# Side-chain changes in a nanobody modelled against Thorarchaeota profilin

The binder covered one face of a helix, and the loop immediately after it, on profilin from a Thorarchaeota archaeon. This surface combined exposed aromatic rings with a few charged and polar groups.

Target sequence: MESAIDNAWKALYFNNSKFQAFAVSAGSKIIWQTSNWNLVNGIEEIDHSMRSGADISLDGTEYGTVIREKHRYAGTAPDGKGHLLMAQIVGDTWVIAWVEESAIPALALVDLEMAAIGLKGAV

Starting binder, a 113-residue nanobody (VHH): DVQLVESGGGLVQPGGSLRLSCAASESISSIYAMAWYRQGPGEQRELVAVIFIDDSSVYADSVKGRFTISRDNAKNMVYLLMSNLRPEDTAVYYCNRKDGDPWGQGTQVTVSS

The two are predicted to dock like this:
């Protein structure tokens, strides 16, 4: 499971270097995250916001919703602080990623969704 | 500011091998990913291989099984071992951090049939 997630992350990063951080969540729990990103303290609020429809706040940054659908999310931070992306793997299991401000959120989200599809048998 | 100097290129026959070297002016042990890129005549620069801080690596489909990226943190070196070379591997090869700028001069690899 963790090696499959690590492989998916590295393939995603290889194909689109605007991705800077990656995590996998199950409900309000982080089951894997890149070493440069600690979501453990923020994941409960992310999970709550996804269920409630509220804009996501993470580490003092509020992400304005650009795309919110049952299976995917994109939010953009002010002041060039990049984009937060989420794509469902299965059930309450999600990939979560951060991309730099120069990324186009809708296009980067497609790449993240492909990574989520690749993980469906592994989580 | 990390400076990167590529070397080890040359003229080689198809099926041959070369080992490229990338010397860094500063420590690379904390850099999340180091990479080799290449640019063929009239082409855009493309990513060839990445080595991550945990020493795992990822390759472009066109070079899988033929190229190996490695590094030596003690020497501040990154390597690209190229085997079973093909004419389409002809390019200038560049080493960089995966998101890094500026680019070095690169090293020319020419595979002539």

Residues were numbered sequentially along each chain, not by an antibody scheme. All structures, and all gains, losses and neutral effects, were computational estimates rather than measurements.

In the starting model, binder Y32 and A33 (CDR1) met target W9 and Y13, respectively. Binder L47 (framework), V50 and V58 (CDR2) surrounded target F14. Also in CDR2, F52 lay against target K10 and Y13, S56 hydrogen-bonded to K10, and D54 formed a salt bridge with K10 near the like-charged target D6. Binder K98 (CDR3) contacted target Y13. Each variant was made from, and compared with, the best design so far, called the parent.

## F52->E and V58->F

Binder F52 had rested against target K10 and Y13, and binder V58 against F14. In this binder, F52->E with V58->F greatly reduced predicted binding. The variant could not be placed reliably on the target. Replacing a ring with a carboxylate, crowding F14, or both may have been responsible.

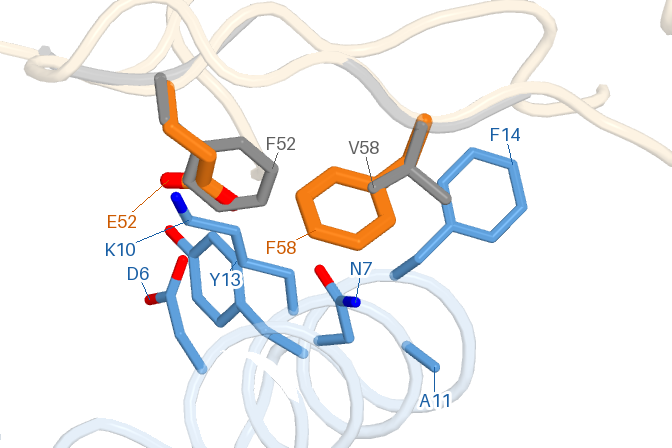
F52->E and V58->F laid onto the parent's pose near target K10, Y13 and F14, with old side chains gray, new ones orange and target residues blue. Dashes in these pictures mark polar contacts in a single prediction; the description keeps to bonds found in a majority of the models.

## V50->I, F52->L and K98->R

Binder V50 had touched target F14, F52 had touched K10 and Y13, and K98 had lain along Y13, hydrogen-bonding to its backbone. Compared with the parent, the variant showed a large loss of predicted affinity. Its position on the target was uncertain. Each change kept the general chemical class, suggesting that shape mattered at one or more of these sites.

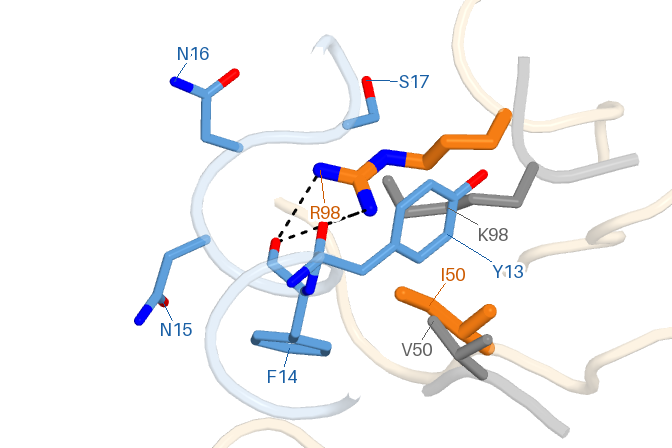
K98->R and V50->I near target Y13, F14 and S17.

## F52->R

The ring of binder F52 had contacted target K10 and Y13. With F52->R alone, the variant fell far short of the parent in predicted binding. No dependable binding mode emerged. Arginine probably lacked the flat nonpolar surface suited to Y13 and the lysine's carbon chain, and may also have been repelled by K10.

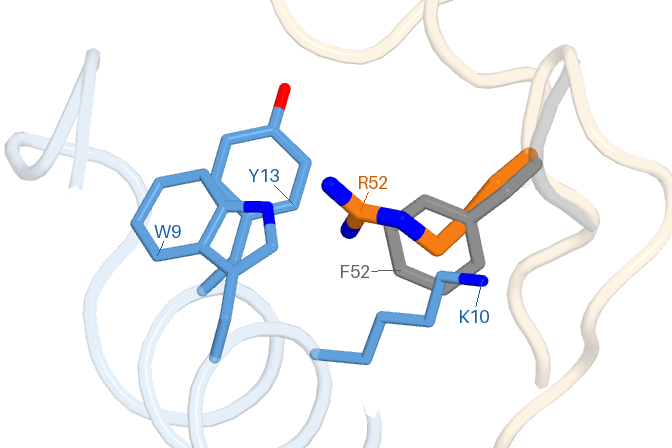
F52->R laid onto the parent's pose near target W9, K10 and Y13.

## D101->G

Binder D101, in CDR3, had made no persistent contact with the target. D101->G gave a better predicted binder and became the parent. G101 made no lasting contact either, so its contacts did not explain the gain. An indirect effect of removing the charge or freeing the loop was possible.

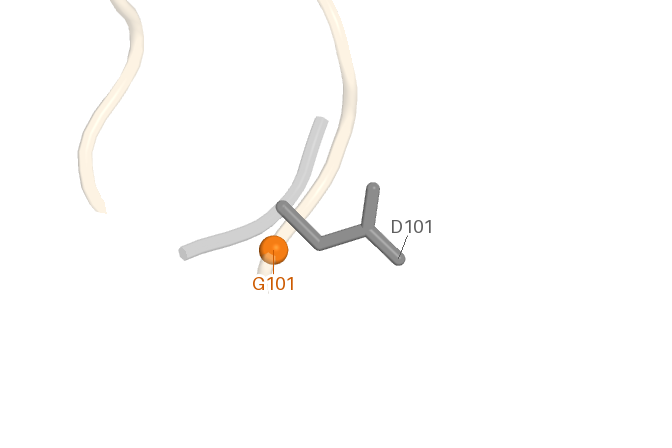
D101->G, with no target residue close enough to be drawn.

## Y32->M, F52->V and D99->E

In the parent, binder Y32 hydrogen-bonded to target W9 and leaned on Y13, F52 met K10 and Y13, and D99 (CDR3) grazed Y13 and Q20. The variant was predicted to bind far less well than the parent. Its placement was unreliable. Removing both rings beside Y13 was a plausible cause, although the three changes were not separated.

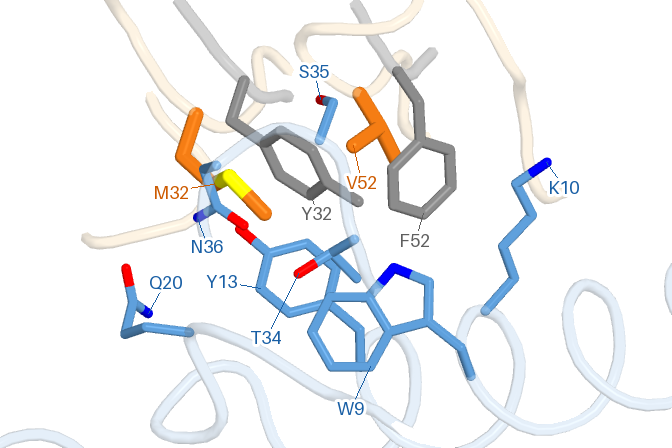
Y32->M and F52->V near target W9, K10 and Y13.

## V58->I and K98->N

Binder V58 had touched target F14, while K98 in this parent contacted Y13 and S17 and hydrogen-bonded to both. Together, V58->I and K98->N sharply reduced predicted binding. No reliable complex was obtained. Asparagine, shorter and uncharged, may have failed to reach the lysine's partners, but a cost from isoleucine could not be excluded.

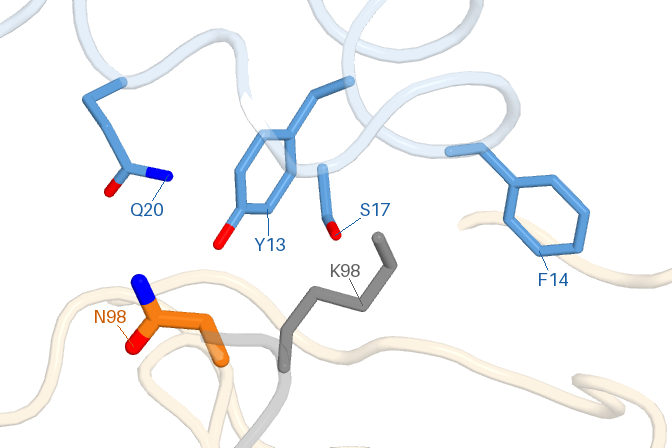
K98->N laid onto the parent's pose near target Y13, F14 and S17.

## A33->L and F52->I

Binder A33 and F52 had both lain against target Y13, with F52 also touching K10. Relative to the parent, the variant lost much of its predicted affinity. Its orientation remained unresolved. Leucine may have been too bulky for the alanine's space, and isoleucine a poor substitute for a flat ring.

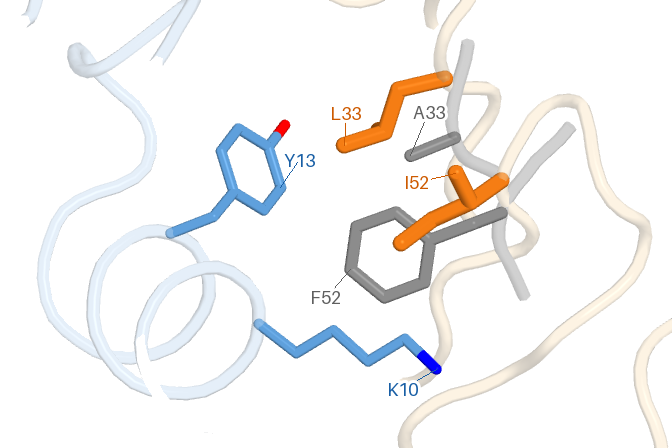
F52->I and A33->L near target K10 and Y13.

## K98->R

Binder K98 had contacted target Y13 and S17, hydrogen-bonding to S17 and the Y13 backbone. With K98->R alone, the variant roughly matched the parent in predicted binding, and the change was not kept. R98 still lay against both residues, but hydrogen-bonded to the F14 backbone instead and added a backbone bond with S17. Either long, positive side chain apparently suited the end of the helix, where backbone carbonyls are typically exposed. The earlier loss with V50->I, F52->L and K98->R therefore probably involved the CDR2 changes.

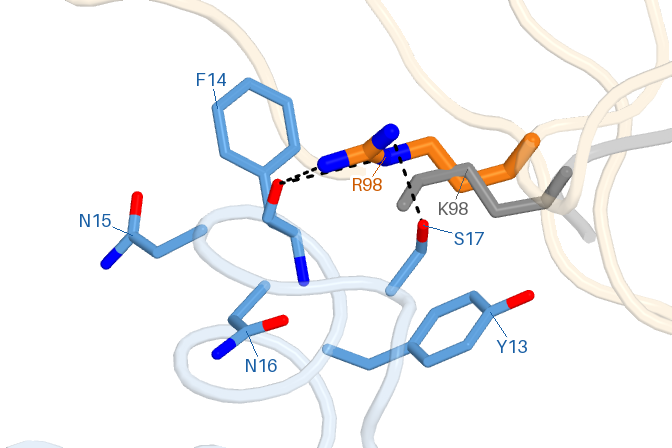
K98->R near target Y13, F14 and S17.

## V50->W and K98->V

Binder V50 had met target F14, and K98 had bridged Y13 and S17. V50->W with K98->V gave a far worse predicted binder, with no well-defined position on the target. Tryptophan may have overfilled the space beside F14, while valine could offer no side-chain hydrogen bonds.

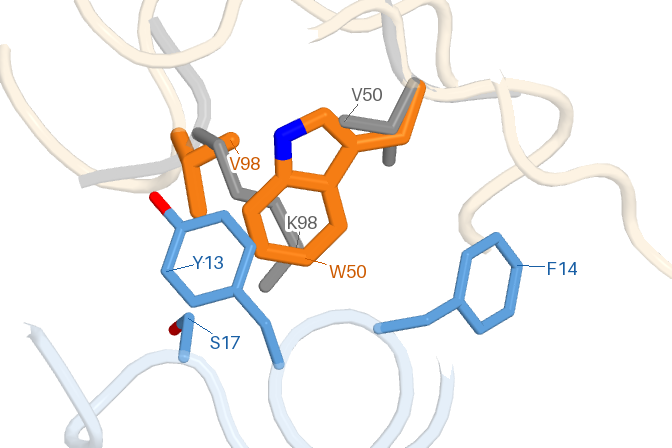
K98->V and V50->W laid onto the parent's pose near target Y13, F14 and S17.

## Y32->F, S57->A and K98->R

Binder Y32 had hydrogen-bonded to target W9 and touched Y13, S57 (CDR2) had made no stable contact, and K98 had engaged Y13 and S17. The variant was predicted to bind better than the parent and replaced it. F32 lost the hydrogen bond but lay against both W9 and Y13, and A57 made no stable contact. R98 touched Y13 and S17, with backbone hydrogen bonds involving F14 and S17. Since K98->R alone had been about neutral, the gain may have come from aromatic packing at position 32, from A57 or from the combination.

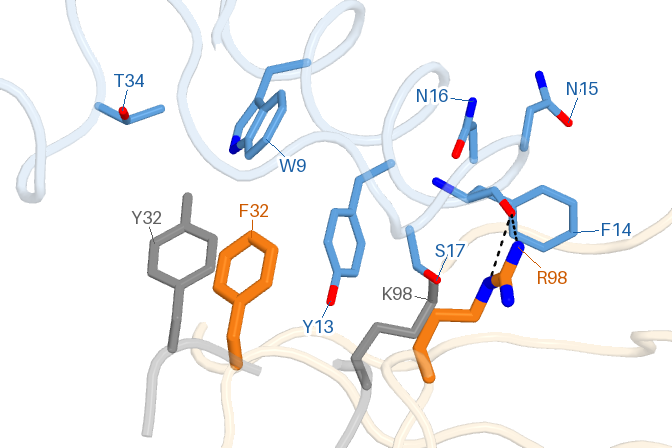
K98->R and Y32->F near target W9, Y13, F14 and S17.

## S30->G

Binder S30, in CDR1, had no lasting contact with the target. In this binder, S30->G reduced predicted binding. G30 likewise made no lasting contact, but binder F32 lost its contact with target W9. Glycine may have loosened the loop that positioned the ring.

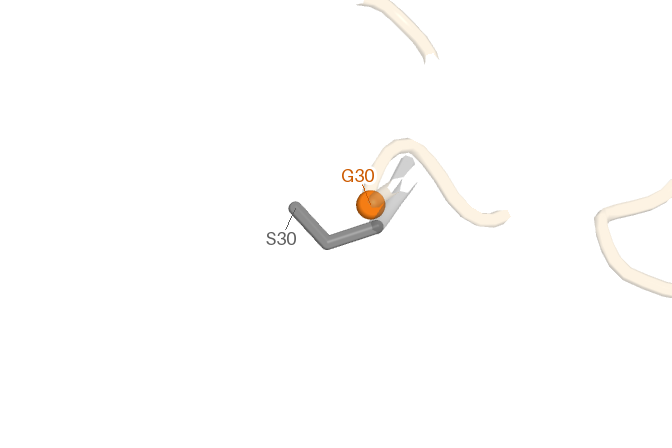
S30->G, with no target residue close enough to be drawn.

## F52->V, Y59->A and R98->A

Binder F52 had touched target K10 and Y13, Y59 (CDR2) had only brushed F14, and R98 had engaged Y13, F14 and S17. Compared with the parent, the variant showed a large drop in predicted affinity. It could not be positioned with confidence. All three side chains were shortened, probably removing too much contact surface, though their separate contributions were unknown.

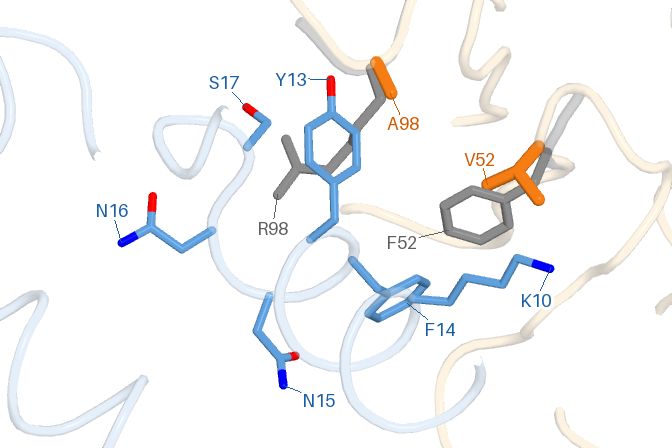
R98->A and F52->V laid onto the parent's pose near target K10, Y13, F14 and S17.

## R98->E

Binder R98 had lain along target Y13 and S17, with backbone hydrogen bonds involving F14 and S17. With R98->E, the variant greatly underperformed the parent in predicted binding. No reliable binding mode remained. Glutamate could not donate a hydrogen bond to a backbone carbonyl, and its negative charge probably suited the helix end poorly.

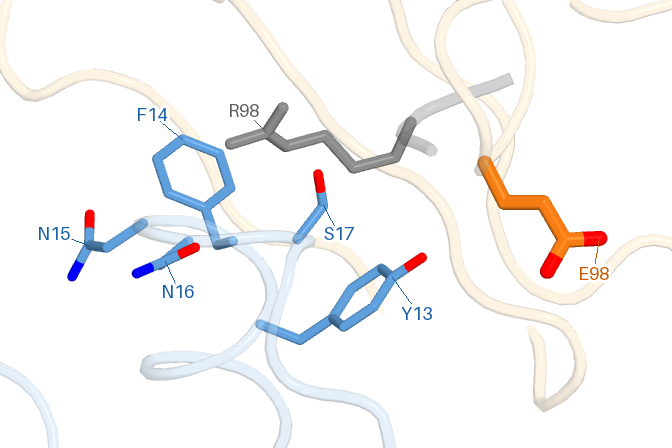
R98->E laid onto the parent's pose near target Y13, F14 and S17.

## R98->L

Binder R98 had combined nonpolar contact at target Y13 with hydrogen bonding at F14 and S17. R98->L gave a much worse predicted binder, whose placement was uncertain. Since leucine carried no charge, avoiding a negative group was apparently not enough. The site seemed to need the reach and positive, hydrogen-donating tip shared by lysine and arginine.

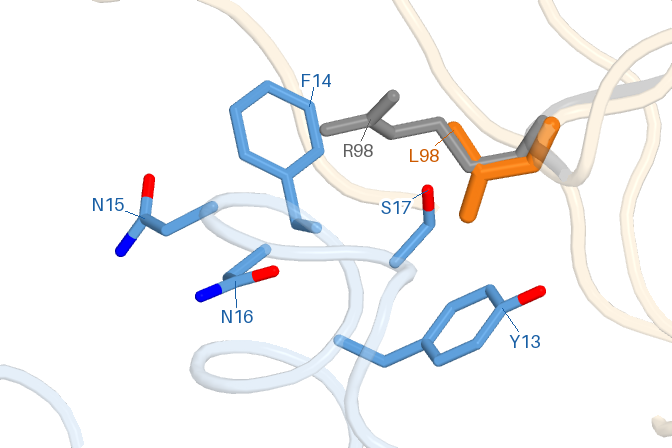
R98->L laid onto the parent's pose near target Y13, F14 and S17.

## D55->G and S56->G

Binder D55, in CDR2, had made no persistent target contact, and S56 had hydrogen-bonded to target K10. The variant was predicted to bind better than the parent and was carried forward. G55 made no persistent contact and G56 only skimmed K10, but binder V58 gained a contact with that lysine. The glycines may have let CDR2 settle more favorably around K10, although neither was tested alone.

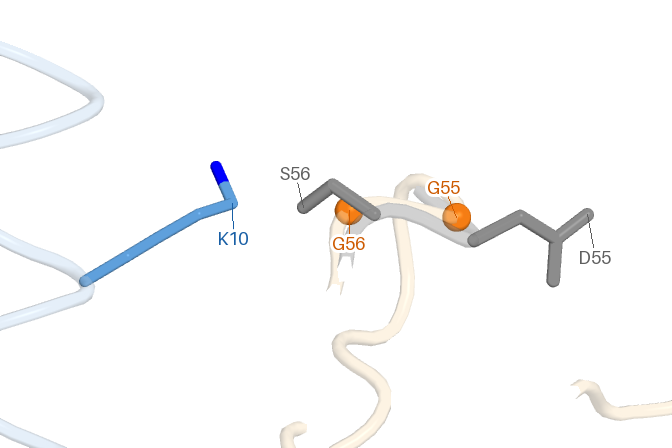
S56->G and D55->G near target K10.

## R98->E with G55 and G56

In the new parent, binder R98 touched target Y13 and hydrogen-bonded to S17 and the F14 backbone. Here, R98->E greatly reduced predicted binding, again leaving no trustworthy placement. The altered CDR2 apparently could not compensate for charge reversal at the helix end.

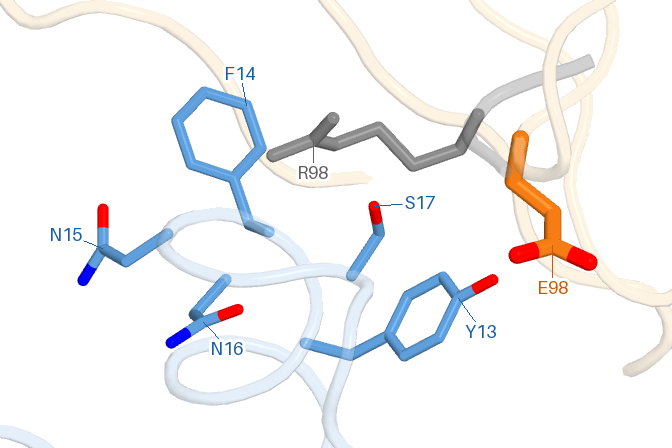
R98->E laid onto the parent's pose near target Y13, F14 and S17.

## F32->L, V50->M and V58->F

Binder F32 had contacted target W9 and Y13, V50 had touched F14, and V58 had touched K10 and F14. Relative to the parent, the variant showed a large loss of predicted affinity. L32 kept Y13 but lost W9, while M50 added Y13 and F58 added target A11 to the existing contacts. The broader contact thus brought no net benefit, perhaps because W9 was left uncovered or the larger side chains crowded F14.

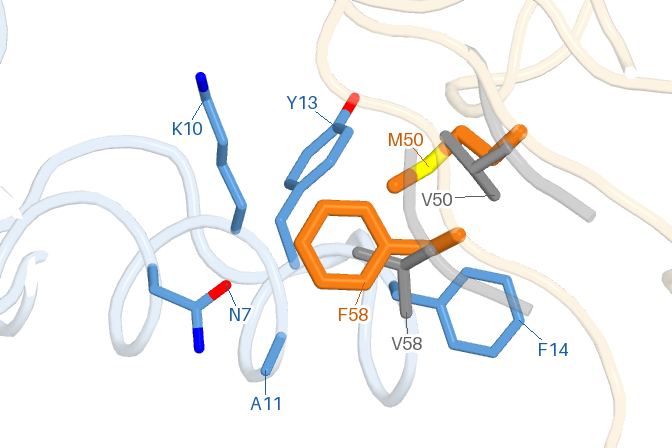
V58->F and V50->M near target K10, A11, Y13 and F14.

## The final design

The best design carried Y32->F, D55->G, S56->G, S57->A, K98->R and D101->G. It was predicted to bind far better than the starting nanobody, with a confidently modelled interface.

Final sequence: DVQLVESGGGLVQPGGSLRLSCAASESISSIFAMAWYRQGPGEQRELVAVIFIDGGAVYADSVKGRFTISRDNAKNMVYLLMSNLRPEDTAVYYCNRRDGGPWGQGTQVTVSS

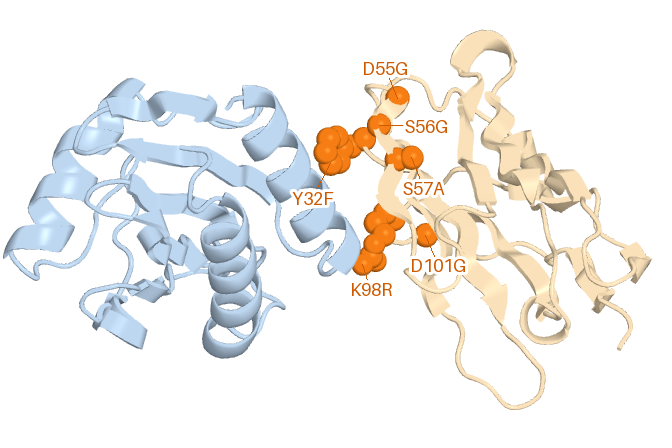
The final complex, with the target pale blue, the binder pale orange and side chains that differ from the start as orange spheres.

## What the target wants from a binder

The predictions favored nonpolar cover for target W9, Y13 and F14, with polar interactions on either side. At binder position 52, they favored phenylalanine against K10 and Y13: every variant replacing it fared far worse, although only arginine was tested alone. At position 98, they favored lysine or arginine reaching the helix end and S17, and disfavored glutamate and leucine. The best designs had phenylalanine at position 32, spanning W9 and Y13.

Compact side chains at binder positions 33, 50 and 58 appeared preferable around Y13 and F14, though larger ones were tried only in combinations. Binder L47 against F14 and the D54 salt bridge to K10 were retained but never varied. Glycine was favored at position 101 and jointly at 55 and 56, but not at 30, so its value depended on the site. Overall, the predictions argued against removing the rings at 32 and 52, adding bulk beside Y13 and F14, or giving up the long, positive side chain at 98.